A tryptophan stood out from a helix of the target, an NTP pyrophosphohydrolase MazG-like domain-containing protein, amid a mixture of aliphatic and charged side chains. The candidate binder was an antibody Fv, numbered here sequentially along each chain rather than by an antibody convention.

Target: MNIREFQQMIRDIYFHRDSQRGLERTFLWFVEEVGELSEALRKGKKEDIEEEFADVFAWLVSLANLAGVDLEKAALKKYPNKCPYCGKNPCECKKE

Starting antibody: VH: EVKLEESGGGLVQPGGSMKLSCAASGFTFSQRAMDWVRQSPEKGLEWVAEIAGIYSNYAIHYAESVKGRFTVSRDDSKSSVYLQMNSLRAEDTGIYYCSGLLSKYWGQGTLVTVSA VL: QVVLTQSPGIMSASPGEKVTITCSASSSVKLMYWFQQKPGTSPKLWIYSTSNLASGVPARFRGSGSGTSYSLTISRMEAEDAATYYCQQLLYLPLTFGGGTKLEIK

Predicted structure:
């Protein structure tokens, strides 16, 4: 399953709810879910970490649907198997 | 530069109607939710209504106190949001603001006075 | 509905004093927003997402809190800080505001 297929799956499951909540409130819930991931990383329980990563990814994908963004296309446009700033893979930027 | 400007307020009798407008500029209006918020000395700041952007299917929500009496709408071609207020009551008196971008921007407000 | 309770309702502070305004939520809201309003003007976003200062807000302001308890702090009161401050939650419908705290300069 690729990113585009996952994005369509999330749209099929949740868009009717997400559209009622709207872009702005869905963004606030995404920020909250990132906080949940941060807490799971601090506690270190593997199962919780995996679940929070999945949740964060699903919320990000829902946001993309509410913003009209094709995530796979946007990501590959900026990161075409090389650093977007130096053009190298691996990256050779000198910033520490 | 984001700008919001409300208009259409004034004096109205109880039971009357009034339509407020808010003209917006400086952002991609069609993609963003817009809110109406009112302020009075008695109740302070009170959220009234919200209309979402195009990718959220223009979903609409109302405060319980105005549901059935007020209608929020938008015209993306004019970058404008509207509030049609019907069956007005004295408690609807206040300054009405439009706000957007997660309450980052507010207009200057338009006064609505509901009085016999 | 999430009820936001601000405390105190009114307070006075001398120049240079530390000021703390609190906002208590009836249930967890995760993030808090703060507005400054001066007479005859619309509210201005002052602090967003609990702790981030809006553009142009002096560094003497700080936001903090989590869950149901949030605060706005001014490390050293200045005359221009006299205003009414409101908290807001944006996570749950209906959107709700605190009742306001009027901050006066002595």
């Amino acid at each position: 399953m690729n990113i585009r297929e996952f994005q369509q799956m999330i749209r099929d499951i949740y868009f009717h709810r997400d559209s009622q909540r709207g872009l702005e409130r869905t963004f606030l819930w995404f920020v909250e879910e990132v906080g949940e991931l941060s807490e799971a990383l601090r506690k270190g329980k593997k199962e919780d970490i995996e679940e929070e990563f999945a949740d964060v990814f699903a919320w990000l994908v829902s946001l993309a649907n509410l913003a009209g963004v094709d995530l796979e296309k946007a990501a590959l446009k900026k990161y075409p198997n090389k650093c977007p700033y130096c053009g190298k893979n691996p990256c050779e930027c000198k910033k520490e | 530069e984001v700008k919001l400007e409300e208009s259409g307020g004034g004096l109205v009798q109880p039971g009357g109607s009034m339509k407020l407008s808010c003209a917006a500029s400086g952002f991609t209006f069609s993609q963003r939710a817009m809110d109406w918020v009112r302020q009075s000395p008695e109740k302070g700041l009170e959220w009234v209504a919200e209309i979402a952007g195009i990718y959220s299917n223009y979903a609409i929500h109302y405060a319980e106190s105005v549901k059935g009496r007020f209608t929020v709408s938008r015209d993306d071609s004019k970058s404008s949001v509207y509030l049609q207020m019907n069956s007005l009551r004295a408690e609807d008196t206040g300054i009405y603001y439009c706000s957007g971008l997660l309450s980052k921007y507010w207009g200057q407000g338009t006064l609505v006075t509901v009085s016999a | 509905q999430v009820v936001l309770t601000q405390s105190p309702g009114i307070m006075s502070a001398s120049p240079g004093e530390k000021v703390t305004i609190t906002c208590s939520a009836s249930s967890s809201v995760k993030l808090m927003y703060w507005f400054q309003q001066k007479p005859g003007t619309s509210p201005k976003l002052w602090i967003y997402s609990t702790s981030n200062l809006a553009s142009g807000v002096p560094a003497r302001f700080r936001g903090s809190g989590s869950g149901t308890s949030y605060s706005l702090t001014i490390s050293r009161m200045e005359a221009e800080d006299a205003a009414t401050y409101y908290c807001q939650q944006l996570l749950y419908l209906p959107l709700t505001f605190g009742g306001g705290t009027k901050l006066e300069i002595k």

Every structure and every verdict on binding came from computation, with nothing measured. In each round, a script made one or two swaps in the best design so far, the incumbent. Residues marked heavy or light belong to the antibody, and all others to the target.

## Round 1: heavy A33S and light L91F

Heavy Ala33 in CDR-H1 became serine, and light Leu91 in CDR-L3 became phenylalanine. Neither had known partners, because the starting antibody could not be placed reliably on the target. The predicted effect was negative. The variant's position was just as uncertain, and neither swap could be blamed alone.

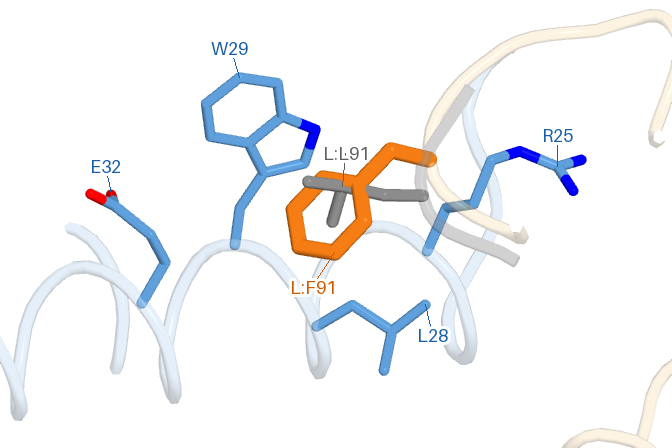
Light L91F near target Arg25, Leu28, Trp29 and Glu32, with the old side chain in gray, the new one in orange and target residues in blue. Dashes in these pictures mark polar contacts in a single prediction; the text follows the consensus of the predictions, so the two can differ.

## Round 2: heavy A33N

Heavy Ala33, with no established contact, was changed to the larger, polar asparagine. Predicted affinity was lower. No trustworthy arrangement emerged to explain why.

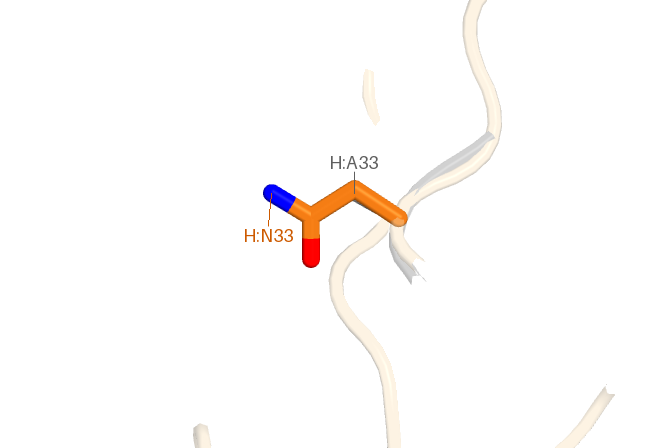
Heavy A33N, with the old binder laid onto the new pose and no target residue close enough to draw.

## Round 3: heavy R32K

Lysine replaced heavy Arg32, a CDR-H1 residue whose partners were still undefined. The modelled interaction got weaker. The charge had been preserved, but with the docking unresolved, the cause remained open.

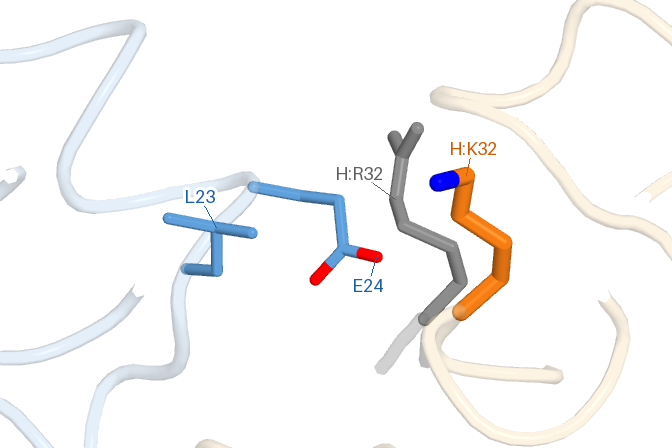
Heavy R32K beside target Leu23 and Glu24.

## Round 4: heavy Y55W

In CDR-H2, heavy Tyr55, also without assignable contacts, gave way to tryptophan. This was predicted to impair binding. The larger ring brought no dependable pose, and the starting design remained the incumbent.

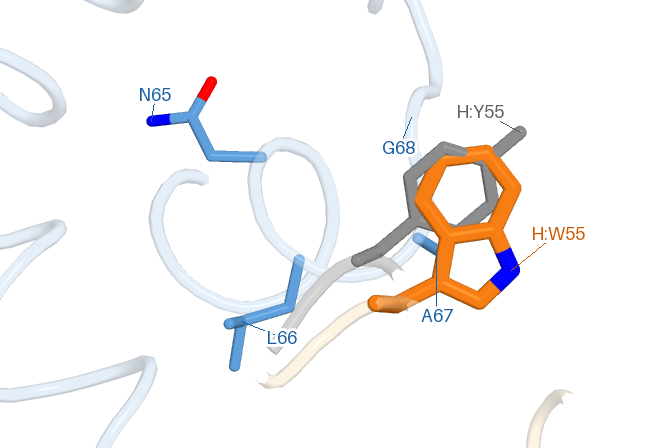
Heavy Y55W near target Asn65, Leu66, Ala67 and Gly68.

## Round 5: light L90R

Light Leu90 in CDR-L3, whose place on the target was unsettled, became arginine. The effect was predicted to be negative. A charge may have been unwelcome here, though the complex was too uncertain to tell.

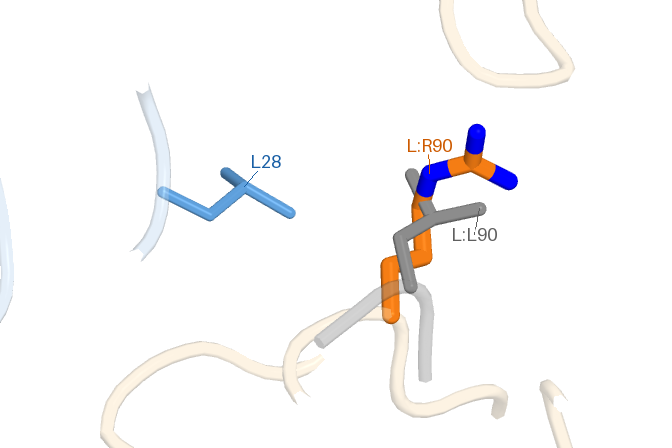
Light L90R near target Leu28.

## Round 6: light L31F

Phenylalanine took the place of light Leu31, a CDR-L1 residue with no known contacts yet. The modelled interaction got stronger, and the variant became the incumbent. The antibody now had a credible pose, with the new ring resting on Leu28 and Val31. Those side chains lay about one helical turn apart, forming a nonpolar patch that a broad ring probably covered better than leucine.

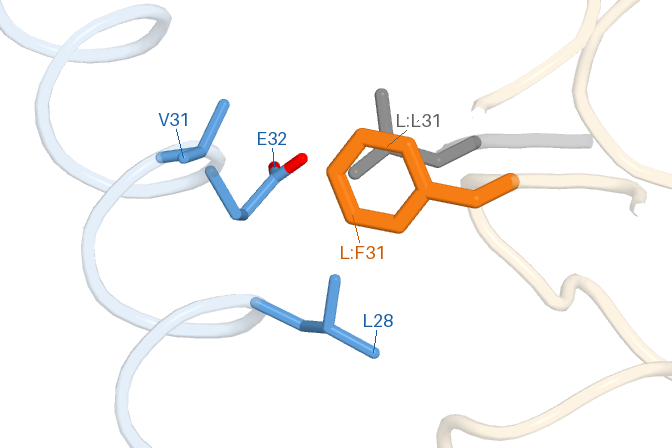
Light L31F with target Leu28, Val31 and Glu32.

## Round 7: light Y33F

Light Tyr33 in CDR-L1, which only grazed Leu28, lost its hydroxyl to become phenylalanine. Predicted affinity was higher, and the swap was kept. The contact with Leu28 stayed marginal and offered no explanation, although removing a polar group beside a nonpolar patch may have helped.

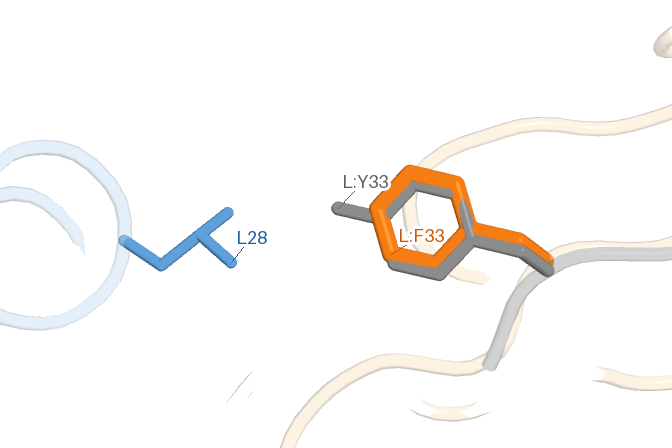
Light Y33F next to target Leu28.

## Round 8: light L91M and L93V

In CDR-L3, light Leu91, which lay against Leu28 and Trp29, became methionine, while light Leu93, in contact with Arg25, became valine. Together they were predicted to improve binding, and both were carried forward.

Methionine kept the same partners, whereas valine only brushed Arg25. Nearby, light Lys30 gained contact with Trp29, and light Phe31 with Glu32. The pair may have let CDR-L1 settle closer to the helix, but their separate contributions were unknown.

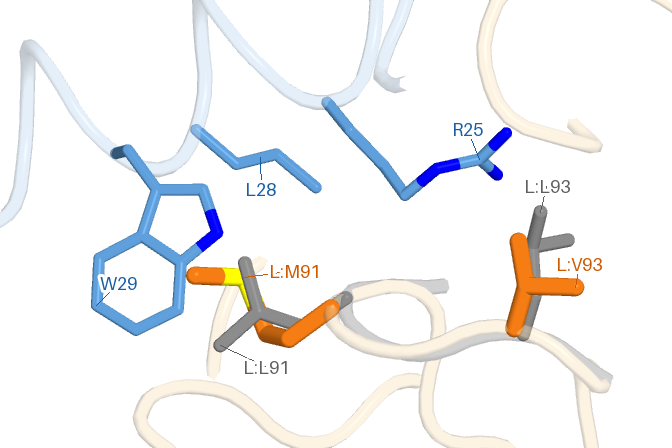
Light L91M and L93V with target Arg25, Leu28 and Trp29.

## Round 9: light M91F

Light Met91, seated on Leu28 and Trp29, was exchanged for phenylalanine. Predicted affinity fell, so methionine stayed. The ring touched the same residues and light Val93 engaged Arg25 more fully, but light Lys30 lost Trp29. A rigid ring perhaps accommodated its neighbours less well than a flexible, unbranched chain.

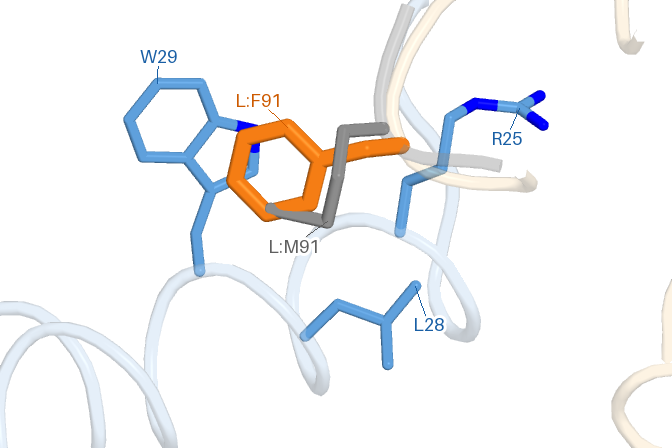
Light M91F with target Arg25, Leu28 and Trp29.

## Round 10: heavy E50R

Heavy Glu50 in CDR-H2 formed a salt bridge with Arg25, and this swap turned it into arginine. The modelled interaction got far weaker. The antibody could no longer be placed with confidence, most likely because an attractive ion pair had given way to two positive charges facing each other.

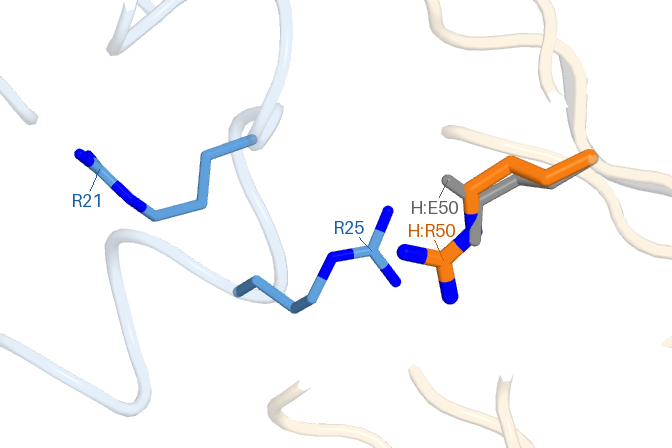
Heavy E50R near target Arg21 and Arg25, with the variant laid onto the earlier design's pose.

## Round 11: light F31L and V93L

Two positions returned to leucine: light Phe31, which spanned Leu28, Val31 and Glu32, and light Val93, at the fringe of Arg25. The predicted effect was negative, leaving the incumbent in place.

Light Leu93 met Arg25 and light Leu90 gained a backbone hydrogen bond to it, but light Leu31 reached only Leu28, and heavy Asn57 lost Phe15. Reduced coverage of the helix was a plausible cause, consistent with round 6, though the swaps were not separated.

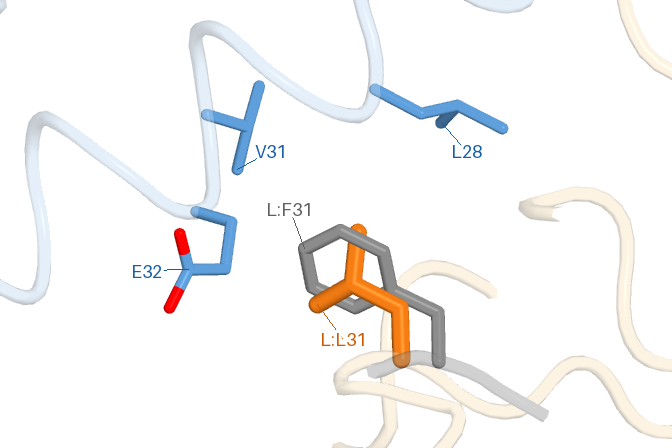
Light F31L with target Leu28, Val31 and Glu32.

## Round 12: light F31H

Histidine was tried in place of light Phe31 and its contacts with Leu28, Val31 and Glu32. Predicted affinity was essentially unchanged, and phenylalanine was retained. Histidine still covered Leu28 and Val31 and made a hydrogen bond to the Leu28 backbone, but no longer touched Glu32. The bond may have compensated for a smaller, more polar ring.

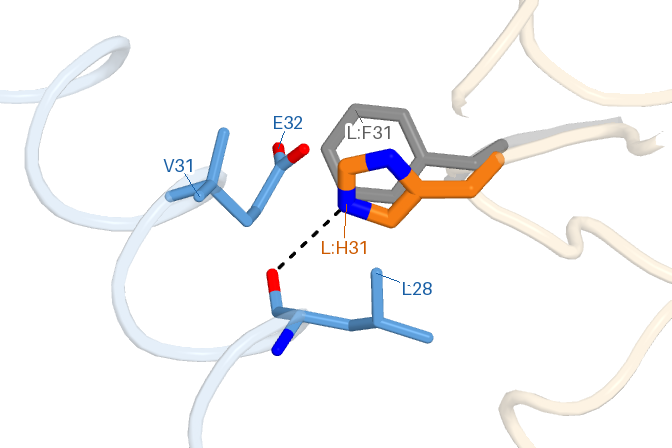
Light F31H with target Leu28, Val31 and Glu32.

## Round 13: light L90Y

Light Leu90, in only glancing contact with Arg25 and Leu28, became tyrosine. The predicted effect was positive, giving a new incumbent. Tyrosine lay against Glu24, Arg25 and Leu28, apparently filling space that leucine had left open. Its flat ring could cover the nonpolar portions of these side chains without adding a charge, unlike the arginine of round 5.

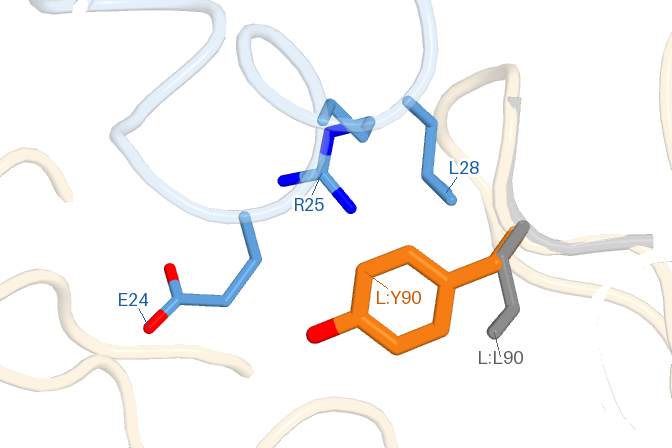
Light L90Y with target Glu24, Arg25 and Leu28.

## Round 14: heavy R32H

Heavy Arg32, by now seen in a salt bridge with Glu24, was replaced by histidine. The swap was predicted to impair binding and was dropped. Histidine offered Glu24 a hydrogen bond, probably a poor substitute for an ion pair. Since lysine had also fared worse, albeit in an unresolved complex, arginine's reach and forked tip may have mattered along with its charge.

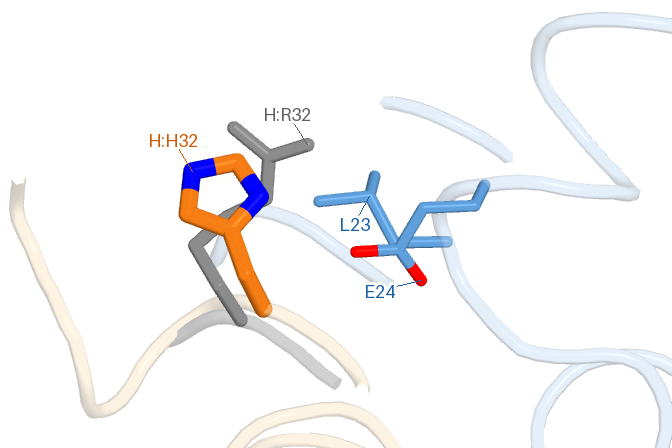
Heavy R32H beside target Leu23 and Glu24.

## Round 15: heavy Y55T and light M91W

Heavy Tyr55, which covered Leu66, Ala67 and Gly68 at a helix end, became threonine. Light Met91, on Leu28 and Trp29, became tryptophan. Predicted affinity was much lower, and neither swap was kept.

Threonine made a hydrogen bond to the Leu66 backbone but packed only against Ala67, while tryptophan added Glu32 to methionine's partners. Heavy Ser56 gained a hydrogen bond to the Leu23 backbone, and light Val93 pressed on Arg25. However, heavy Asn57 lost Phe15, and both light Lys30 and light Tyr92 lost Trp29. Bulk at light 91 may have displaced its neighbours, as suspected in round 9, but the smaller heavy residue could also have been costly.

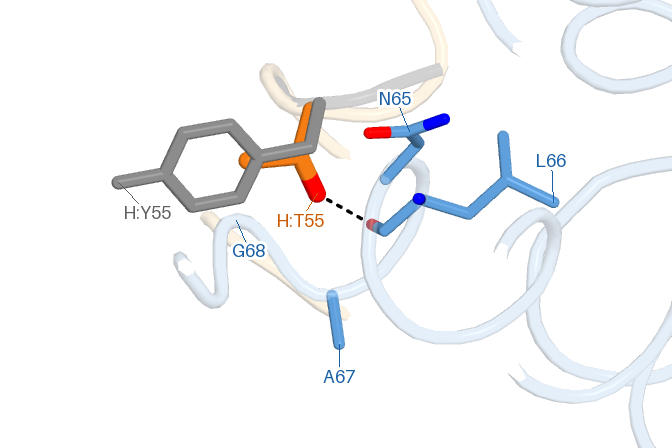
Heavy Y55T near target Asn65, Leu66, Ala67 and Gly68.

## Round 16: heavy A59L

Heavy Ala59 in CDR-H2, which sat against Gln20, was enlarged to leucine. The modelled interaction weakened. Leucine touched the same glutamine and found no new partner, so the contacts did not explain the loss, though extra nonpolar bulk may have suited this polar spot poorly.

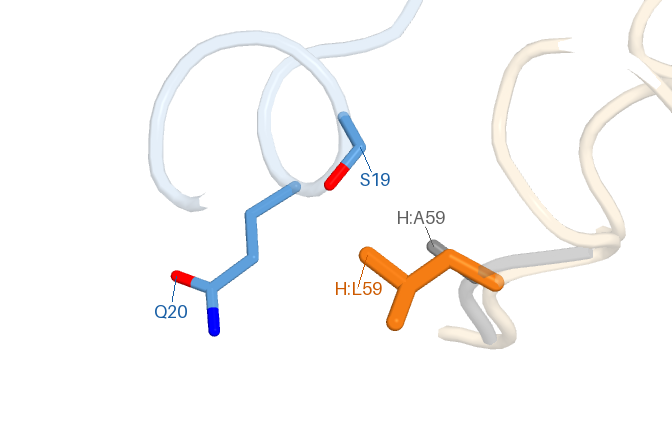
Heavy A59L with target Ser19 and Gln20.

## The resulting design

The best design was the incumbent from round 13, carrying light L31F, Y33F, L90Y, L91M and L93V with an unchanged heavy chain. Its predicted binding was far better than that of the starting antibody, although the modelled interface was only moderately confident.

Final antibody: VH: EVKLEESGGGLVQPGGSMKLSCAASGFTFSQRAMDWVRQSPEKGLEWVAEIAGIYSNYAIHYAESVKGRFTVSRDDSKSSVYLQMNSLRAEDTGIYYCSGLLSKYWGQGTLVTVSA VL: QVVLTQSPGIMSASPGEKVTITCSASSSVKFMFWFQQKPGTSPKLWIYSTSNLASGVPARFRGSGSGTSYSLTISRMEAEDAATYYCQQYMYVPLTFGGGTKLEIK

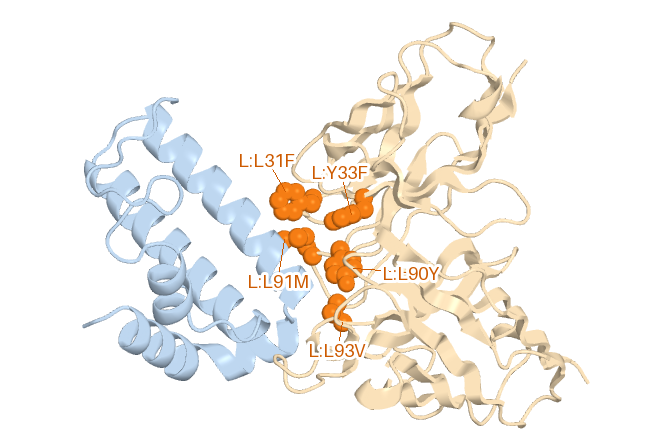
The whole final complex, with the target in pale blue, the binder in pale orange and side chains that differ from the start as orange spheres.

## What the target asked of a binder

The predictions favoured close coverage of the nonpolar face formed by Leu28, Trp29 and Val31. This called for a ring at light 31, either phenylalanine or histidine, with phenylalanine at light 33 and tyrosine at light 90. At light 91 they favoured flexible methionine, introduced alongside valine at light 93, which left light Lys30 and Tyr92 in contact with Trp29.

Beside that face, the models favoured complementary charges: heavy Arg32 for Glu24 and heavy Glu50 for Arg25. Heavy Leu102 bridged Glu24 and Leu28, though it was never varied. At the edges, the preferred design kept heavy Tyr55 over the helix end and a small heavy Ala59 against Gln20.

The predictions argued most strongly against a positive charge at heavy 50, and against combining threonine at heavy 55 with tryptophan at light 91. They also discouraged replacing heavy Arg32, putting phenylalanine at light 91, or adding bulk at heavy 55 or 59.